# Shaping a minibinder for the Clp R domain of ClpV1

A tryptophan is the bulkiest residue at a largely helical site on the Clp R domain of ClpV1, an AAA+ ATPase from Pseudomonas aeruginosa. All structures here are predicted, and the outcomes are computed from them, not measured.

Target sequence: FGKLNSLAYKAIEAATVFCKLRGNPYVELVHWFHQILQLPDSDLHQIVRQSGIDPARLAKDLTEALDRLPRGSTSITDLSSHVEEAVERGWVYGSLMFGESQVRTGYLVIGILKTPSLRHALTGLSAEFAKLKVEALTERFD

Starting binder: STLKEKVREAISILLAGENEGKVIRRLDRANDSQVEEMAFLVSLMAMFIIRDNIGLAHKDPRLIALIRTVKKVLAMTNFPDLKAFFDKL

A model of the two together, with the target as the first chain:
């Protein structure tokens, strides 16, 4: 994860602490997105605003998704395969499409949306994420 | 046929309809080291797409063309793990 920009990296660190405090066994996309959305300067925060996503509905959906996660693990907290794959997909896409060596949170969104299993996982957190379109997001980072 | 030409072909297949013109313009201005970096990235992204759609890899004309073109790119590079993946297709 040395490829993440400062905001994305701080959010994954915060998501790890959050996951541990909740007693969840793995850091999931929901932990990470919950923390990224607290960063008003993040690409994700701006994308939510610009895509017509209802922020109150999104916040409620994420809270409900967090509440559904299993609890009782305190021994080993690790990143879920979804989080690891999202970083990898976002890095490759951002590097090829935009020539950037560091992964911005917007690149993570695009990487997820282009990956069917990750897209399904994301829209499973909130139907508001179905309002995101890869084509519109790609234009934003030009 | 140069590596840049094969990479351009792969990008056109992989990123069709995704504002690929800007990527192609960056490739056209790239030095040899940057072309090799873009060859790696396009091949890796192609591997992701094929892996995600493995049941269609030999049925979908776009995926067939992508596999064929990326094999040509990899033949001009030294990326053994990627080459091994595409050789199994």
């Amino acid at each position: 994860f040395g490829k993440l920009n400062s905001l994305a990296y701080k959010a994954i660190e915060a998501a790890t602490v959050f996951c541990k405090l909740r007693g969840n066994p793995y850091v999931e996309l929901v932990h990470w997105f919950h923390q990224i959305l607290q960063l008003p300067d993040s690409d994700l925060h701006q994308i939510v605003r610009q895509s017509g996503i209802d922020p109150a509905r999104l916040a409620k959906d994420l809270t409900e998704a967090l509440d559904r996660l299993p609890r009782g693990s305190t021994s080993i907290t690790d990143l879920s395969s979804h989080v690891e794959e999202a970083v990898e997909r976002g890095w490759v896409y951002g590097s090829l499409m935009f020539g950037e060596s560091q992964v911005r949170t917007g690149y993570l969104v695009i990487g997820i949306l282009k990956t069917p299993s990750l897209r399904h996982a994301l829209t499973g957190l909130s139907a508001e994420f179905a309002k995101l379109k890869v084509e519109a997001l790609t234009e934003r980072f030009d | 046929s140069t590596l840049k030409e094969k990479v351009r072909e792969a990008i056109s297949i992989l990123l069709a309809g995704e504002n690929e013109g800007k990527v192609i313009r960056r490739l056209d201005r790239a030095n040899d080291s940057q072309v090799e970096e873009m060859a790696f990235l396009v091949s890796l992204m192609a591997m992701f797409i094929i892996r995600d759609n493995i049941g269609l890899a030999h049925k979908d004309p776009r995926l067939i063309a992508l596999i064929r073109t990326v094999k040509k790119v990899l033949a001009m590079t030294n990326f053994p793990d990627l080459k091994a993946f595409f050789d199994k297709l």

Each design mutates the best design so far, initially this 89-residue minibinder. Residues belong to the binder unless marked as the target's.

## Design 1

What follows from V to S at position 23, M to K at 45 and F to Y at 48?

Result: The trio is predicted to destabilize the complex greatly. The original residues all pack against the target, including its V92, Y93 and M97. Losing nonpolar contact may explain this, but the new placement is unreliable.

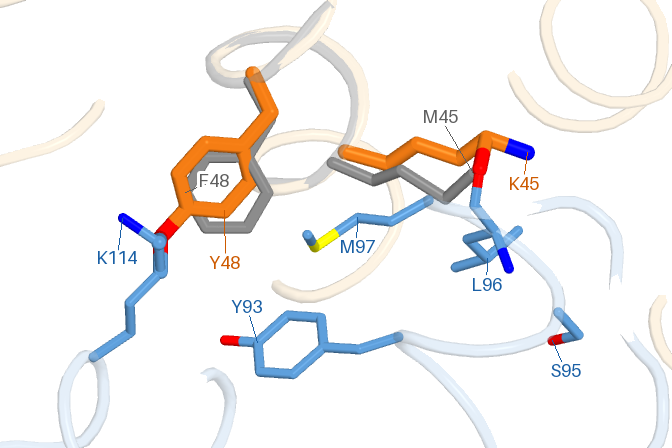
Mutations M to K at 45 and F to Y at 48 near target Y93 and L96, old binder overlaid (old side chains gray, new orange, target blue). The close-ups each come from a single predicted structure, whose polar contacts are dashed; some don't hold up in repeat predictions, and the text doesn't count them.

## Design 2

How about L to Q at position 15, M to K at 45 and D to E at 81?

Result: Strong destabilization is predicted. Polar side chains replace L15, which touches target M97, and M45, which touches target V92 and Y93. The new contacts are uncertain.

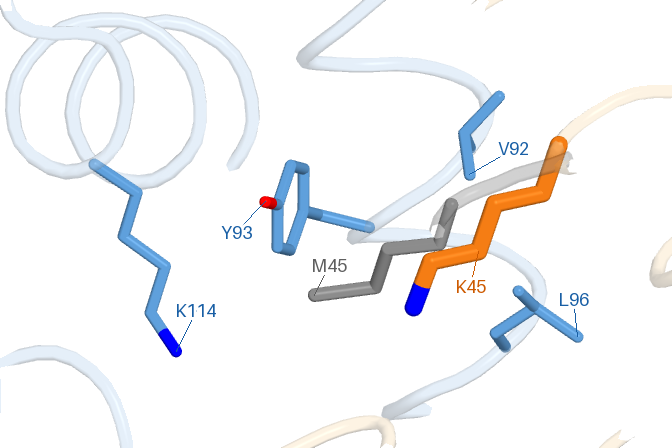
M to K at 45, with target V92 and Y93.

## Design 3

What about M to K at position 45, F to Y at 48 and D to R at 52?

Result: The modelled complex is far less stable, with no dependable arrangement. D52 pairs with target R89, which arginine could repel. K45 recurs in all three designs, making it suspect, though it is never isolated.

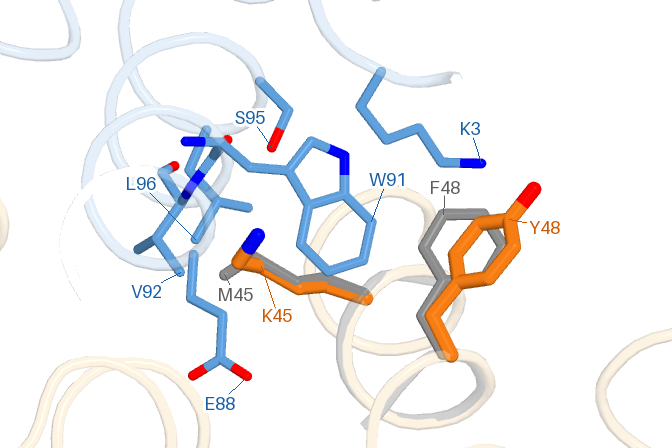
M to K at 45 and F to Y at 48 near target W91 and V92, old binder overlaid.

## Design 4

What comes of N to I at position 19, V to A at 42 and A to E at 65?

Result: These mutations are predicted to stabilize the complex and carry forward. N19 only grazes target D142, whereas I19 nestles against target M97 and F98, a plausible hydrophobic gain. A42 largely withdraws from target L96, and E65 makes no lasting contact.

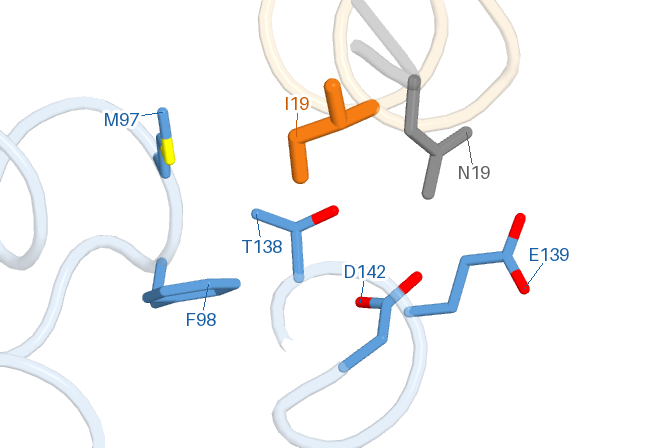
N to I at 19, with target M97 and F98.

## Design 5

What does F to Y at position 48 do alone?

Result: Predicted stability is about unchanged, so F48 stays. Both rings lie against target E88, R89, V92 and Y93. Tyrosine's hydrogen bond to target E88 may merely replace bonds to water.

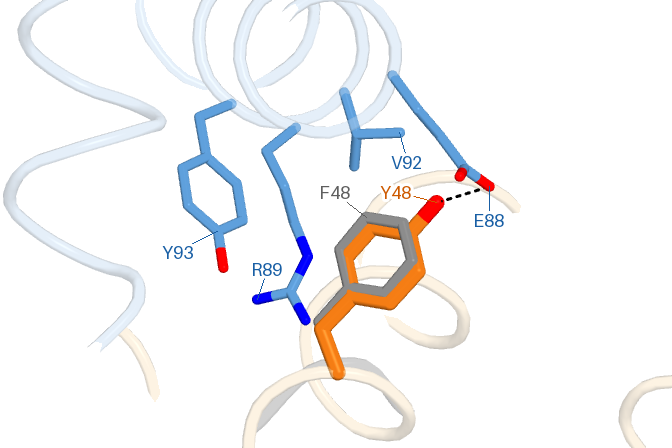
F to Y at 48, with target E88 and Y93.

## Design 6

How do S to K at position 12, I to L at 19 and F to Y at 48 fare?

Result: They are predicted to destabilize the complex. L19 still meets target M97 and F98, Y48 keeps the ring's packing, and K12 has no steady partner. The contacts leave the loss unexplained.

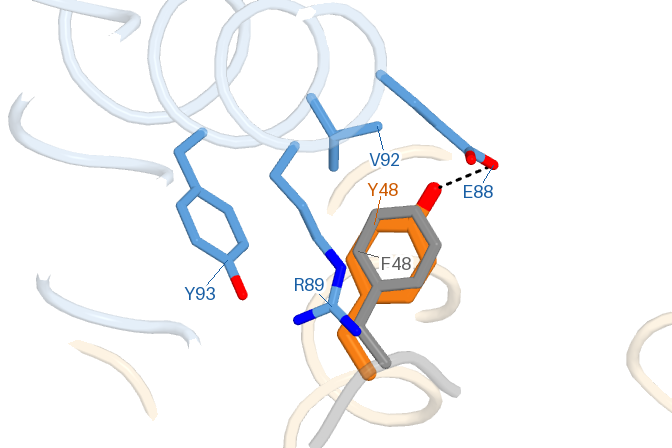
F to Y at 48, with target E88 and V92.

## Design 7

What happens with L to K at position 44?

Result: Stabilization is predicted, making this the best design so far. Lysine preserves leucine's packing against target V92 and adds a salt bridge to target E88. Its hydrocarbon stem and charged tip appear to suit this border between nonpolar and acidic surface.

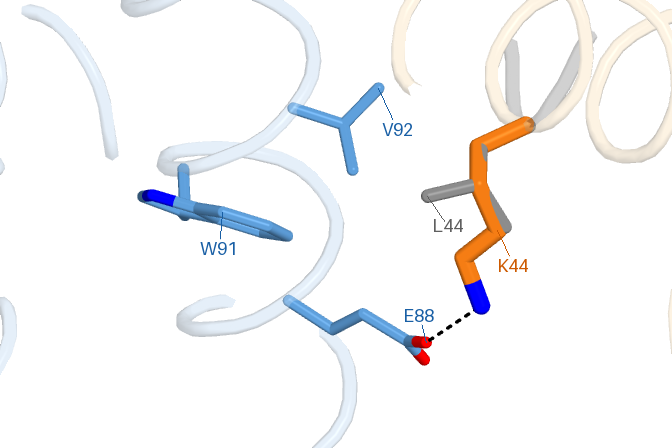
L to K at 44, with target E88, W91 and V92.

## Design 8

What about S to M at position 1, K to R at 6 and E to N at 37?

Result: Computed stability hardly moves, and none is kept. These positions have no persistent target contact before or after.

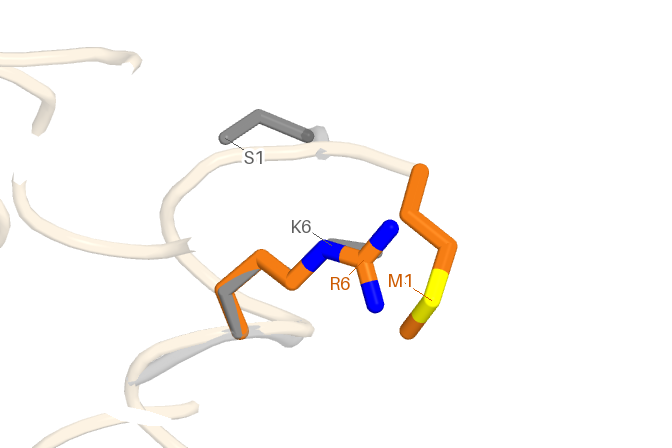
S to M at 1 and K to R at 6, old binder overlaid.

## Design 9

What follows from I to Q at position 19, F to Y at 48 and H to K at 58?

Result: The set is predicted to destabilize the complex. Q19 hydrogen-bonds to the backbone of target M97 but loses target F98, perhaps a poor trade. Y48 retains the ring contacts, and K58 makes no steady ones.

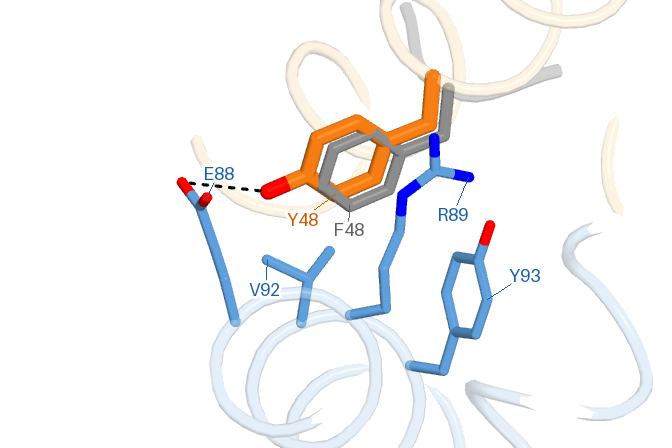
F to Y at 48, with target E88 and R89.

## Design 10

How does F to E at position 48 fare?

Result: A less stable complex is predicted. Glutamate gains a salt bridge to target R89 but sits near the like charge of target E88. It also gives up packing against target V92 and Y93, and these costs apparently dominate.

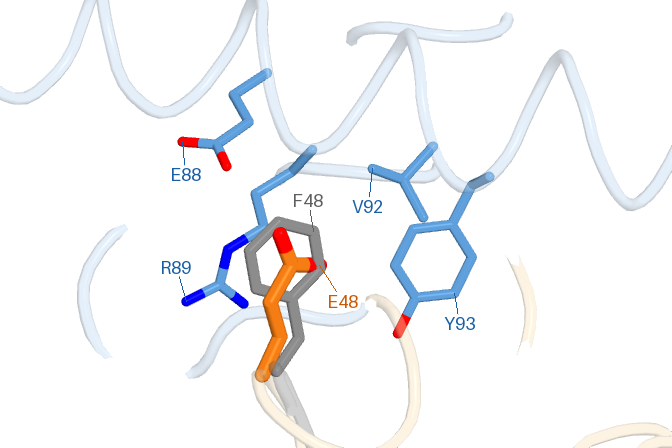
F to E at 48, with target E88 and R89.

## Design 11

What comes of I to N at position 19, M to R at 38 and K to E at 44?

Result: Together they are predicted to destabilize the complex. N19 exchanges hydrophobic packing for a hydrogen bond to target D142, and E44 faces target E88 with like charge. Either could contribute, while R38 loses only a marginal contact.

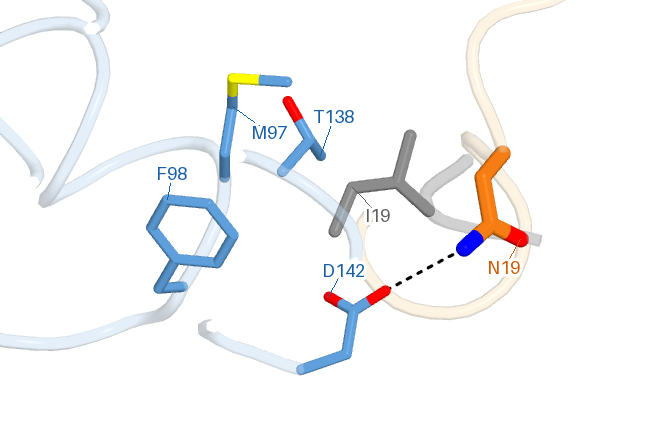
I to N at 19, with target M97, F98 and D142.

## Design 12

How about I to P at position 19, R to K at 26 and F to Y at 48?

Result: Predicted stability falls sharply. P19 loses isoleucine's packing and may distort helix 2. K26 lacks arginine's hydrogen bonds to the backbone of target S95 and L96, and Y48 no longer reaches target Y93.

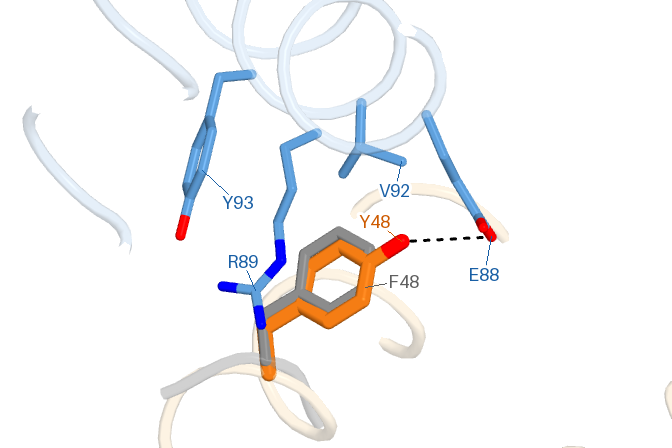
F to Y at 48, with target V92 and Y93.

## Design 13

What happens with K to R at position 22, V to Q at 23 and F to Q at 48?

Result: Severe destabilization is predicted, and the binder cannot be placed reliably. The glutamines may disrupt the packing of V23 against target L96 and M97, and of F48 against target V92 and Y93.

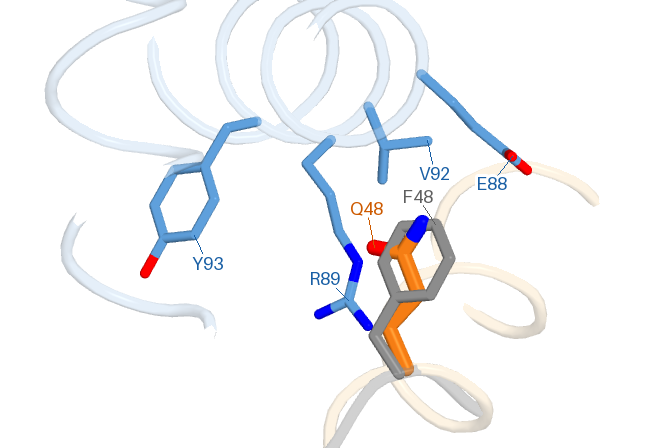
F to Q at 48, with target V92 and Y93.

## Design 14

What about A to K at position 16, A to G at 46 and M to Q at 76?

Result: They are predicted to stabilize the complex slightly and join the best design so far. None steadily touches the target before or after, so contacts offer no explanation.

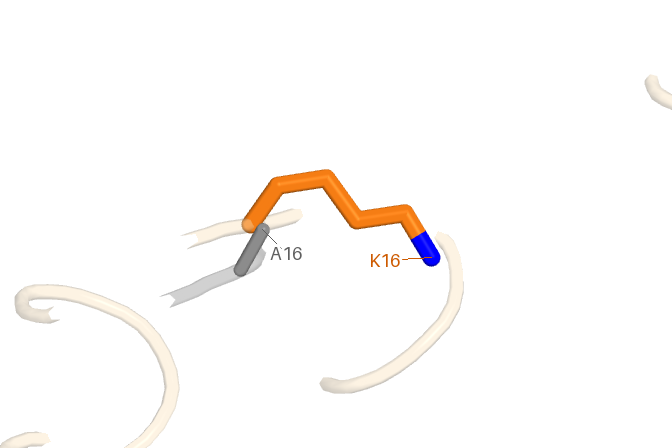
A to K at 16 in close-up.

## Design 15

How do I to R at position 19, F to Y at 48 and K to E at 72 fare?

Result: Modelled stability stays about level, and none carries forward. R19 keeps isoleucine's packing and forms a salt bridge with target D142, but K44 loses its bridge to target E88. Gains and losses may cancel.

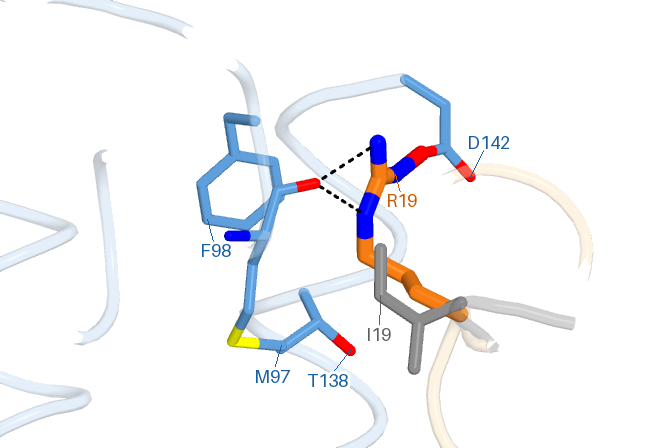
I to R at 19, with target M97, F98 and D142.

## Design 16

What does D to Y at position 52 do?

Result: This mutation is predicted to destabilize the complex greatly, leaving no trustworthy pose. Aspartate pairs with target R89 and rests against target P116. Lost charge, added bulk or both may be responsible.

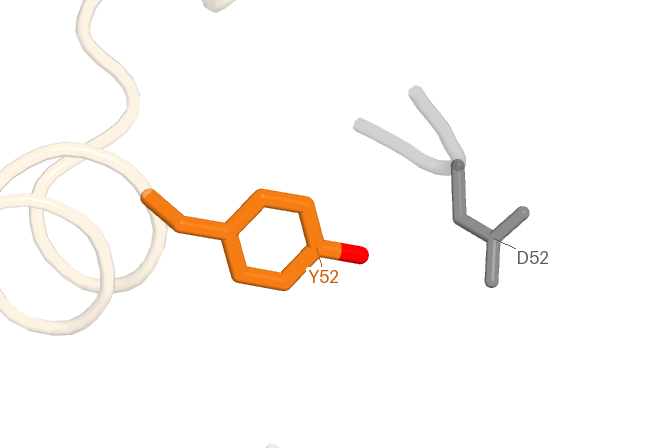
D to Y at 52, old binder overlaid.

## Design 17

What follows from M to I at position 38?

Result: Little change in stability is predicted, and M38 stays. Either side chain only brushes target L96, suggesting a peripheral position.

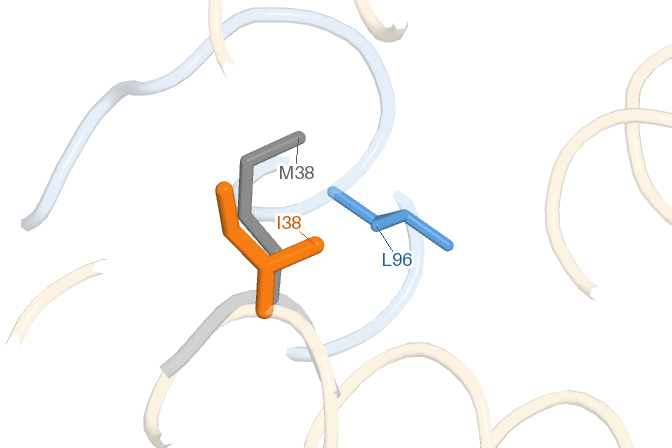
M to I at 38, with target L96.

## Design 18

What happens with M to D at position 45?

Result: The complex is predicted to be about as stable, and M45 stays. Aspartate keeps contact with target Y93 and adds target L96. Hydrophobicity thus seems dispensable here, so any harm from lysine may reflect its positive charge.

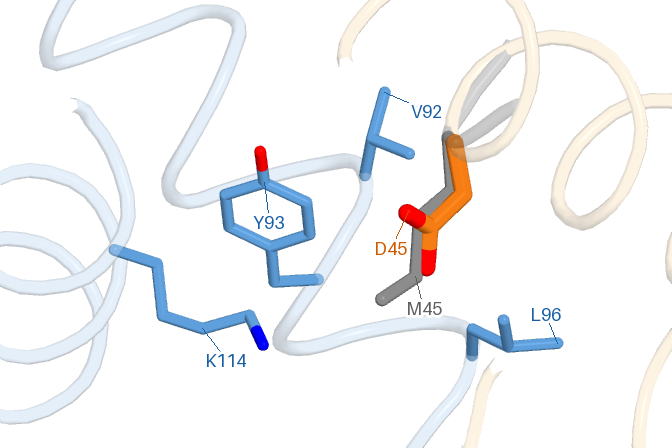
M to D at 45, with target Y93, L96 and K114.

## The overall best design

Design 14 is predicted to form a far more stable complex than the starting binder, with a confidently modelled interface. It carries the new residues K16, I19, A42, K44, G46, E65 and Q76.

Final sequence: STLKEKVREAISILLKGEIEGKVIRRLDRANDSQVEEMAFLASKMGMFIIRDNIGLAHKDPRLIELIRTVKKVLAQTNFPDLKAFFDKL

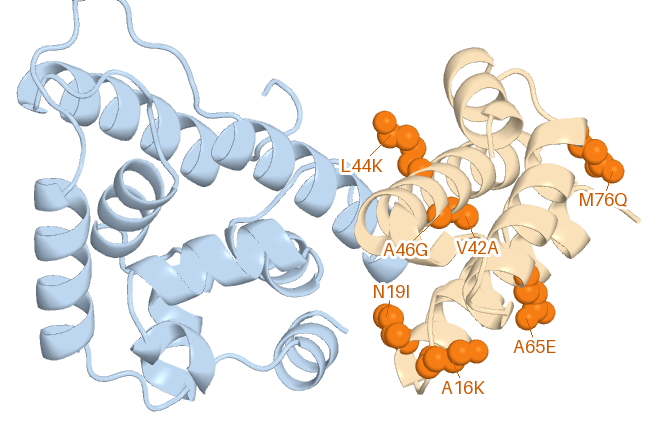
The final complex, with the target pale blue, the binder pale orange and mutated side chains as orange spheres.

## What this target wants

On binder helix 2, the predictions favor isoleucine at 19 against target M97 and F98, although arginine preserves that packing. They also favor keeping nonpolar V23 and the backbone hydrogen bonds of R26. All of this rests on combined mutations.

On helix 3, F40 and L41 cover target W91 but are untested. Single mutations favor lysine at 44 beside target E88, an aromatic ring at 48 over target V92 and Y93, and aspartate at 52 facing target R89. Position 45 accepts methionine or aspartate.

The predictions argue against glutamate at 48 and tyrosine at 52. Less directly, they discourage lysine at 45, glutamate at 44, polar residues at 23, and proline, asparagine or glutamine at 19.